Interviewer: A phenylalanine stands out on a loop of this site, which has two more on its helices. The target is a type VII secretion effector of the SACOL2603 family, possibly just one domain: MDHEAARAEETRAMERVLNATKQVQTAFAALQSQFPPAGSGRPSQMALQTFDAALQELEDAQAEFDSMLNDLLDGNR

The starting binder is a nanobody: QVQLVESGGGLVQPGGSLRLSCAASGFTSRVPLLNWVRQPPGKGLEWVSDILVDFDLKTYVDSVEGRFTIIRDNDKKMVYLQMTSLKTEDTAVYYCAKDTGSDDPLDFDHEGQGTQVTVSS

How do they meet?

Designer: Structures and rankings alike are computed, and no experiment supports them. Numbering runs sequentially along each chain, without an antibody scheme. The binder's Leu52, Phe55 and Leu57 cover a hydrophobic patch that includes the target's Phe28, Leu31, Phe35 and Phe51. Binder Arg30 forms salt bridges with target Asp52 and Glu59.

Interviewer: What happens on swapping the binder's threonine 59 to valine?

Designer: That design ranks worse. Thr59 rests against the target's loop at Pro36 and Gly41, and with valine no reliable complex is predicted. Replacing a hydroxyl with a methyl may be awkward so close to the loop's backbone.

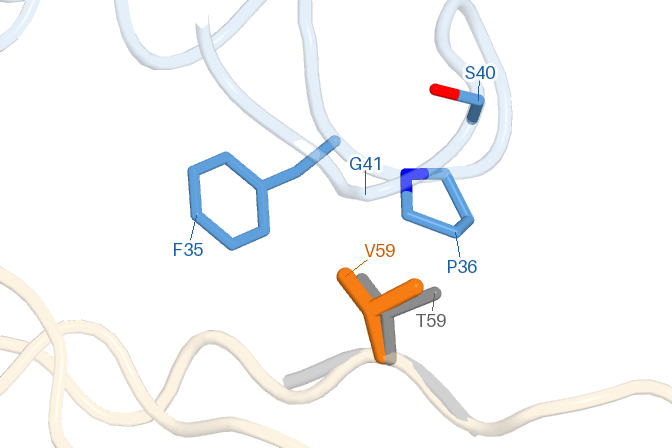
Threonine 59 to valine, overlaid on the earlier pose, with the old side chain gray, the new one orange, and target residues including Pro36 and Gly41 blue. In every panel, a dashed line is a polar contact in that particular model; the text goes by what most predictions agree on, which may be fewer bonds.

Interviewer: And aspartate 50 to serine?

Designer: It also ranks worse. Asp50 only grazes the target's loop, and the variant's placement is uncertain. Its charge may complement target Arg42, but such light contacts leave the cause open.

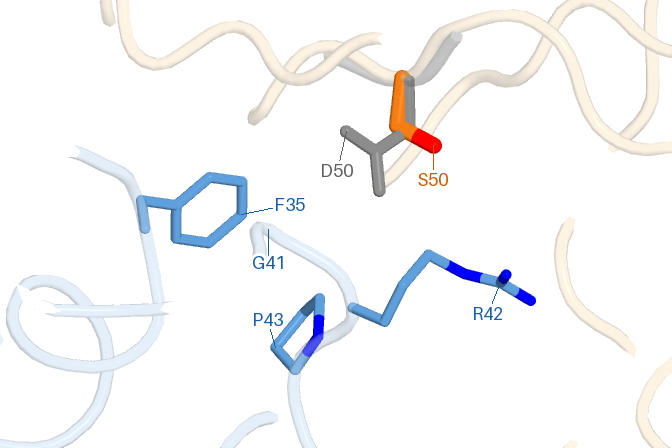
Aspartate 50 to serine, overlaid near target Phe35, Arg42 and Pro43.

Interviewer: Take arginine 30 to asparagine, leucine 33 to isoleucine, glycine 101 to glutamate and serine 102 to glutamine.

Designer: Together they rank worse, with no dependable pose. Asparagine cannot make Arg30's salt bridges, but Leu33's packing on target Pro43 may suffer too, so no single swap takes the blame.

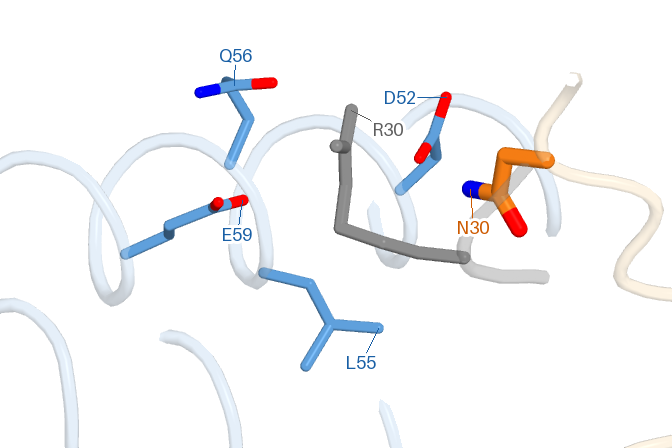
Arginine 30 to asparagine, overlaid near target Asp52 and Glu59.

Interviewer: What about valine 31 to isoleucine, leucine 52 to isoleucine, threonine 59 to serine and glycine 101 to aspartate?

Designer: The ranking is about the same. Ile31 adds target Leu55 to its contacts, Ile52 reaches target Phe35, and Ser59 hydrogen-bonds to the backbone of target Gly41. The extra contacts bring no net gain, so the starting design stays.

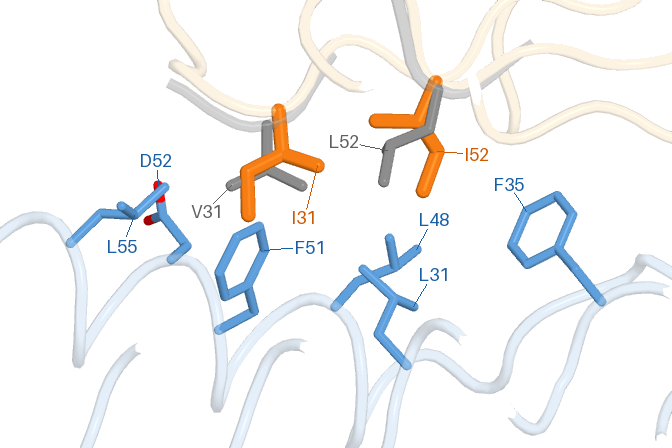
Valine 31 to isoleucine and leucine 52 to isoleucine, with target Leu31, Phe35, Phe51 and Leu55.

Interviewer: Aspartate 54 to asparagine, threonine 100 to serine and glycine 101 to leucine?

Designer: That design ranks roughly level. These positions hardly engage the target. A faint contact with its Gln45 disappears at binder position 101, and another appears at 100.

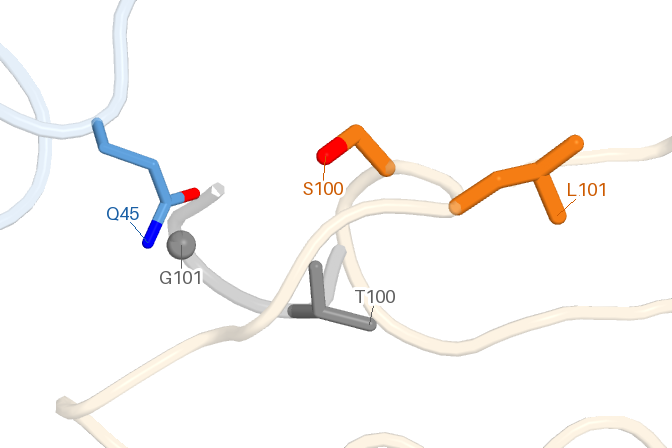
Glycine 101 to leucine and threonine 100 to serine near target Gln45, with the old binder overlaid on the new pose.

Interviewer: How do arginine 30 to threonine, leucine 57 to glutamine and aspartate 99 to glycine fare?

Designer: They rank worse, leaving the pose unresolved. The swaps remove the salt-bridging arginine, make a residue facing the hydrophobic patch polar, and delete the side chain that hydrogen-bonds to target Gln45. Any of these could contribute.

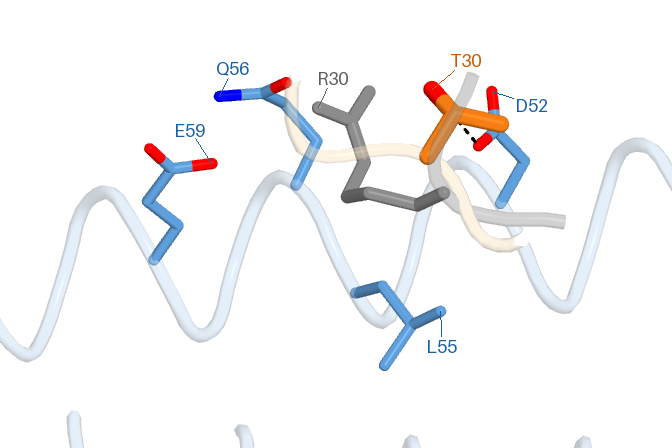
Arginine 30 to threonine, beside target Asp52, Gln56 and Glu59.

Interviewer: Valine 53 to isoleucine alone?

Designer: Its rank is essentially unchanged. Neither side chain keeps contact with the target, which probably explains why the added carbon matters little.

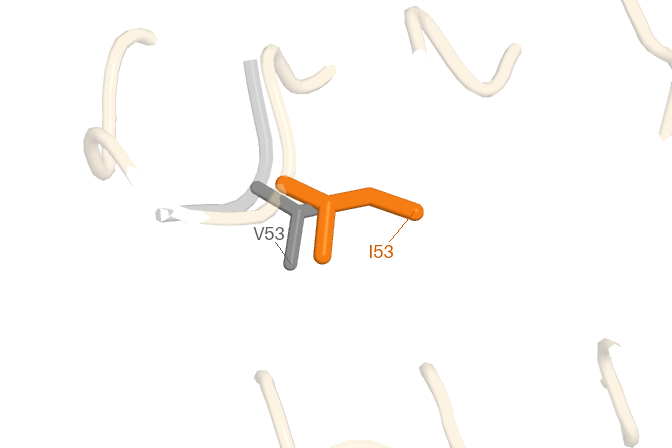
Valine 53 to isoleucine, with no target residue near enough to draw.

Interviewer: Consider phenylalanine 55 to arginine, aspartate 99 to threonine and serine 102 to alanine.

Designer: This ranks far worse, and the binder cannot be placed reliably. Its Phe55 lies against the target's Phe28, Phe51 and Leu55. A charge is probably unwelcome among those oily groups, though the other swaps may add to the cost.

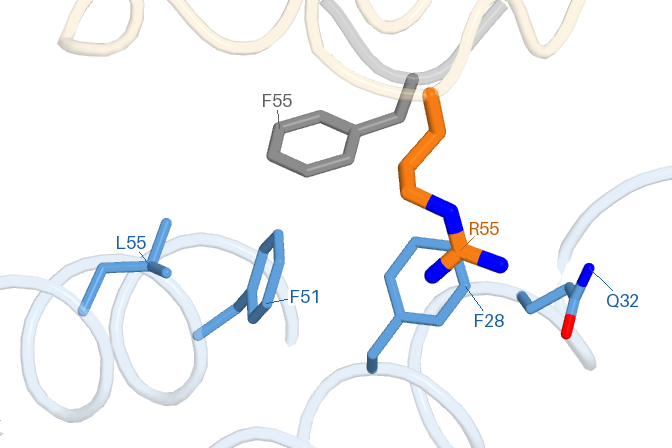
Phenylalanine 55 to arginine, overlaid near target Phe28, Phe51 and Leu55.

Interviewer: And phenylalanine 55 to arginine with leucine 52 to isoleucine and threonine 59 to serine?

Designer: Again the design ranks far worse, without a settled pose. Ile52 and Ser59 both appear in an earlier design that holds level, so suspicion falls on Arg55.

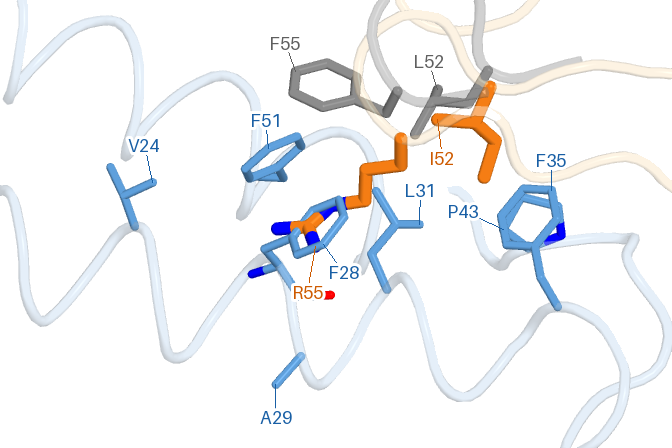
Phenylalanine 55 to arginine and leucine 52 to isoleucine, overlaid near target Phe28, Leu31 and Phe51.

Interviewer: What does arginine 30 to tryptophan do?

Designer: Tryptophan ranks worse, and its placement is unclear. Besides its salt bridges, Arg30 hydrogen-bonds to target Gln56 and lies along target Leu55. A rigid, neutral ring seems a poor substitute for that flexible, charged chain.

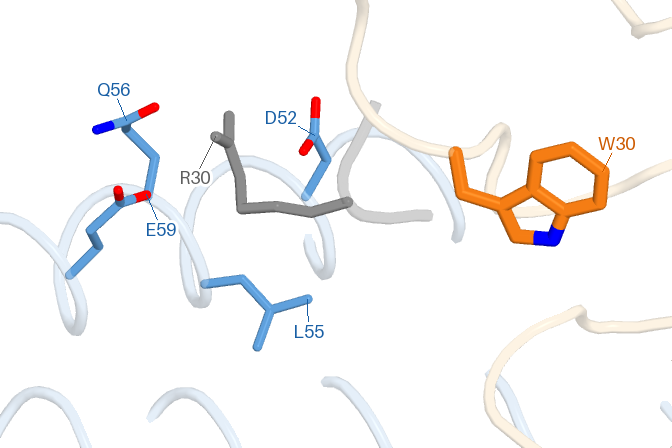
Arginine 30 to tryptophan, overlaid near target Leu55 and Gln56.

Interviewer: Arginine 30 to proline?

Designer: That too ranks worse, with no trustworthy complex. Proline gives up the same charge and also restricts the backbone, which might distort the binder's loop.

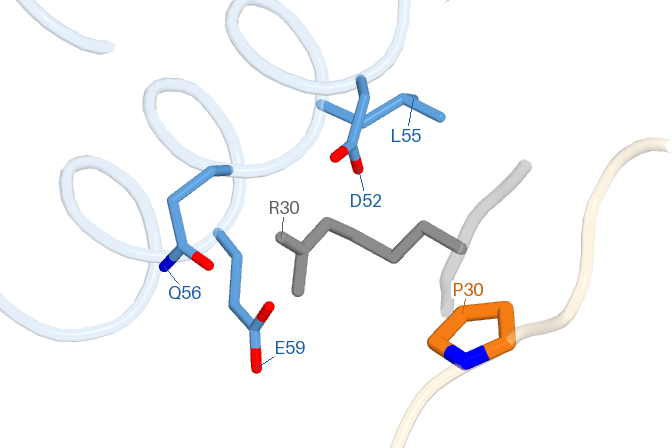
Arginine 30 to proline, overlaid near target Asp52 and Glu59.

Interviewer: How about threonine 59 to alanine?

Designer: Alanine ranks better and gives the best design so far. It touches target Pro36 and Gly41 just as threonine does. Since valine ranks worse and serine is tolerated in combination, I infer that this loop prefers a small, unbranched neighbour.

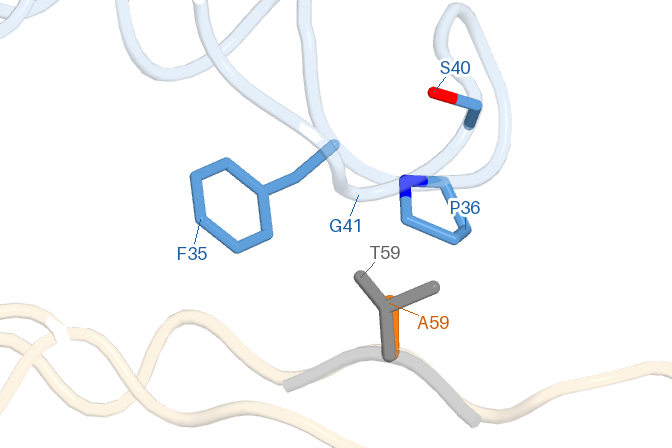
Threonine 59 to alanine, beside target Pro36 and Gly41.

Interviewer: With Ala59 kept, what about arginine 30 to leucine?

Designer: The design ranks far worse and has no convincing pose. Leucine cannot replace the polar bonds to target Asp52, Gln56 and Glu59, a plausible cost in this setting.

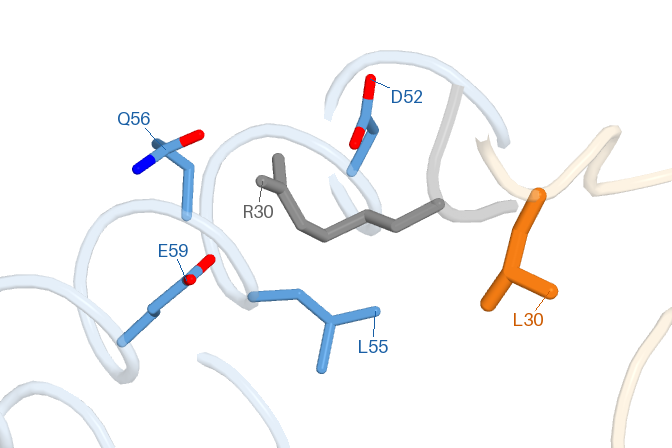
Arginine 30 to leucine, overlaid near target Asp52, Gln56 and Glu59.

Interviewer: And arginine 30 to leucine with leucine 52 to valine and leucine 57 to methionine?

Designer: That combination ranks better, and all three swaps carry forward. Leu30 leans on target Leu55 and makes a backbone hydrogen bond to target Asp52. Val52 adds target Phe35, while Met57 keeps leucine's contacts and adds target Leu31. A closer fit on the hydrophobic patch may make the salt bridges dispensable. Because Leu30 alone ranks far worse, one or both companions must matter, but their shares cannot be separated.

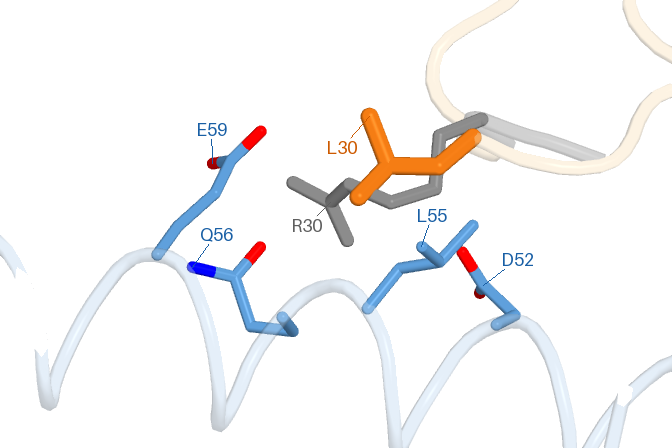
Arginine 30 to leucine, beside target Asp52 and Leu55.

Interviewer: From there, aspartate 99 to serine?

Designer: It ranks about even, so Asp99 stays. Serine merely brushes target Gln45, and binder Asp103 also loses its packing and hydrogen bond there. Those bonds appear to be expendable.

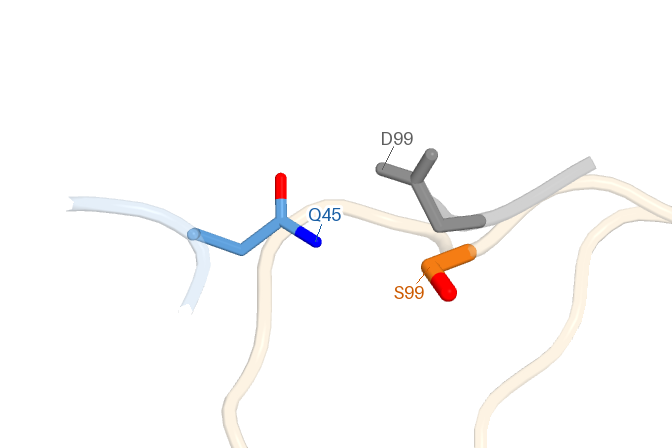
Aspartate 99 to serine, beside target Gln45.

Interviewer: Take proline 32 to isoleucine, aspartate 56 to glycine, threonine 100 to glycine and serine 102 to asparagine.

Designer: This ranks better and becomes the best design so far. Of the four, only Asn102 even skims the target, at Gln45. Elsewhere, binder Leu30 gains packing on target Glu59, and binder Val31 a backbone hydrogen bond to target Asp52. Removing a proline and adding glycines may let the loops settle differently, but direct contacts don't explain the gain.

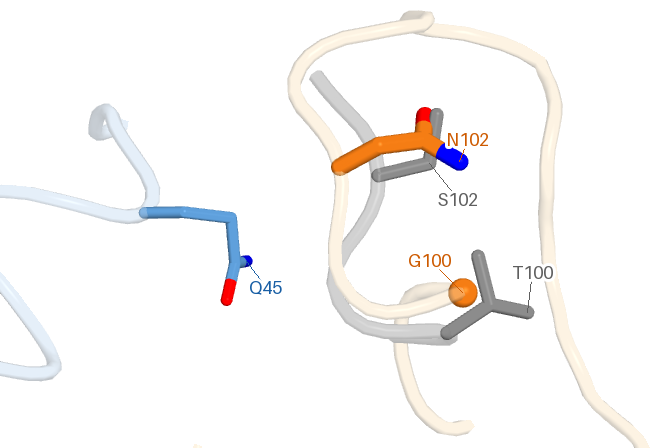
Serine 102 to asparagine and threonine 100 to glycine, near target Gln45.

Interviewer: What of glycine 56 to asparagine, methionine 57 to leucine and asparagine 102 to serine?

Designer: The ranking barely moves, and none is kept. Leu57 covers the same target residues as methionine, and Ala59 picks up target Phe35. Either hydrophobic side chain seems adequate at 57.

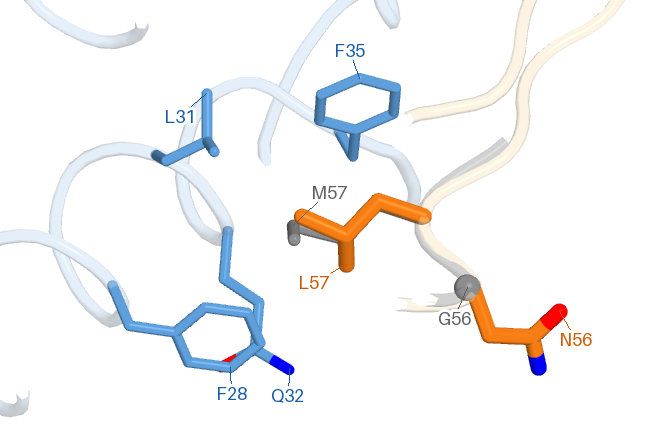
Methionine 57 to leucine and glycine 56 to asparagine, with target Phe28, Leu31, Gln32 and Phe35.

Interviewer: Serine 29 to arginine, valine 31 to phenylalanine, aspartate 50 to glutamate and lysine 58 to histidine?

Designer: Those rank far worse. Arg29 meets target Asp52, Phe31 reaches target Leu48 and Leu55, and Glu50 hydrogen-bonds to the backbone of target Arg42. However, Val52 loses target Leu31, Phe55 loses target Leu55, and Ala59 loses target Gly41. The larger side chains may push the binder away from packing that matters more.

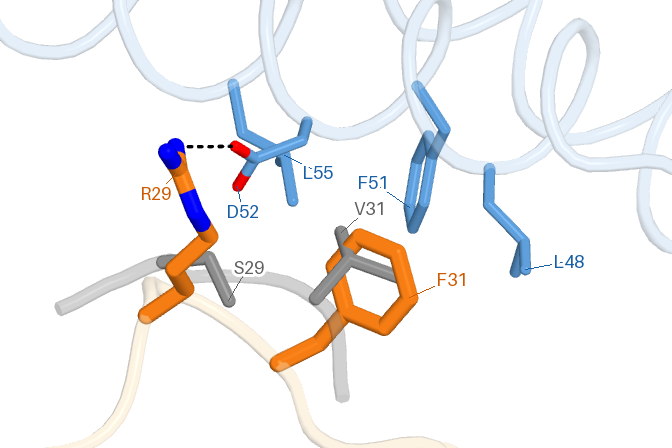
Valine 31 to phenylalanine and serine 29 to arginine, with target Leu48, Phe51, Asp52 and Leu55.

Interviewer: And leucine 30 to asparagine, phenylalanine 55 to alanine, aspartate 99 to leucine and phenylalanine 108 to glutamate?

Designer: The result ranks far worse, with no reliable placement. Removing Phe55's ring from the hydrophobic patch is a likely cause, although Leu30's packing, Asp99's hydrogen bond and Phe108's faint contact with target Arg42 are also at stake.

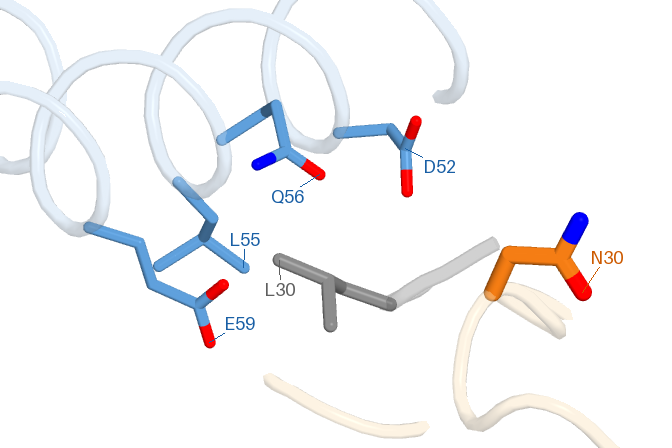
Leucine 30 to asparagine, overlaid near target Asp52, Leu55 and Glu59.

Interviewer: Which design is best overall?

Designer: The one carrying Leu30, Ile32, Val52, Gly56, Met57, Ala59, Gly100 and Asn102. It ranks far better than the start, and its interface is predicted with confidence: QVQLVESGGGLVQPGGSLRLSCAASGFTSLVILLNWVRQPPGKGLEWVSDIVVDFGMKAYVDSVEGRFTIIRDNDKKMVYLQMTSLKTEDTAVYYCAKDGGNDDPLDFDHEGQGTQVTVSS

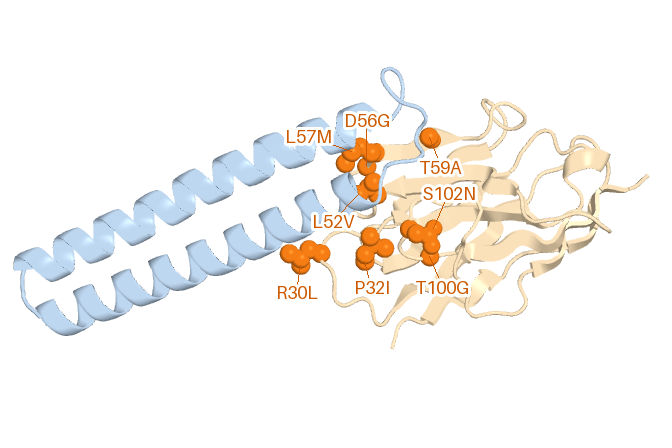
The final complex, with the target pale blue, the binder pale orange and side chains that differ from the start as orange spheres.

Interviewer: So what does this target want from a binder?

Designer: The predictions favor hydrophobic cover for its Phe28, Leu31, Phe35, Phe51 and Leu55. On the binder, that means phenylalanine at 55, modest aliphatic side chains at 31 and 52, and methionine or leucine at 57. Against the target's loop they favor alanine at 59, with binder Leu33, Trp47 and Pro105 meeting target Pro43 and Arg42. Position 30 depends on context: arginine beats every lone replacement tried, yet leucine serves alongside the swaps at 52 and 57.

They argue against a charge or a tiny side chain at 55, valine at 59, serine at 50, and added bulk that wins new contacts at the expense of the hydrophobic packing.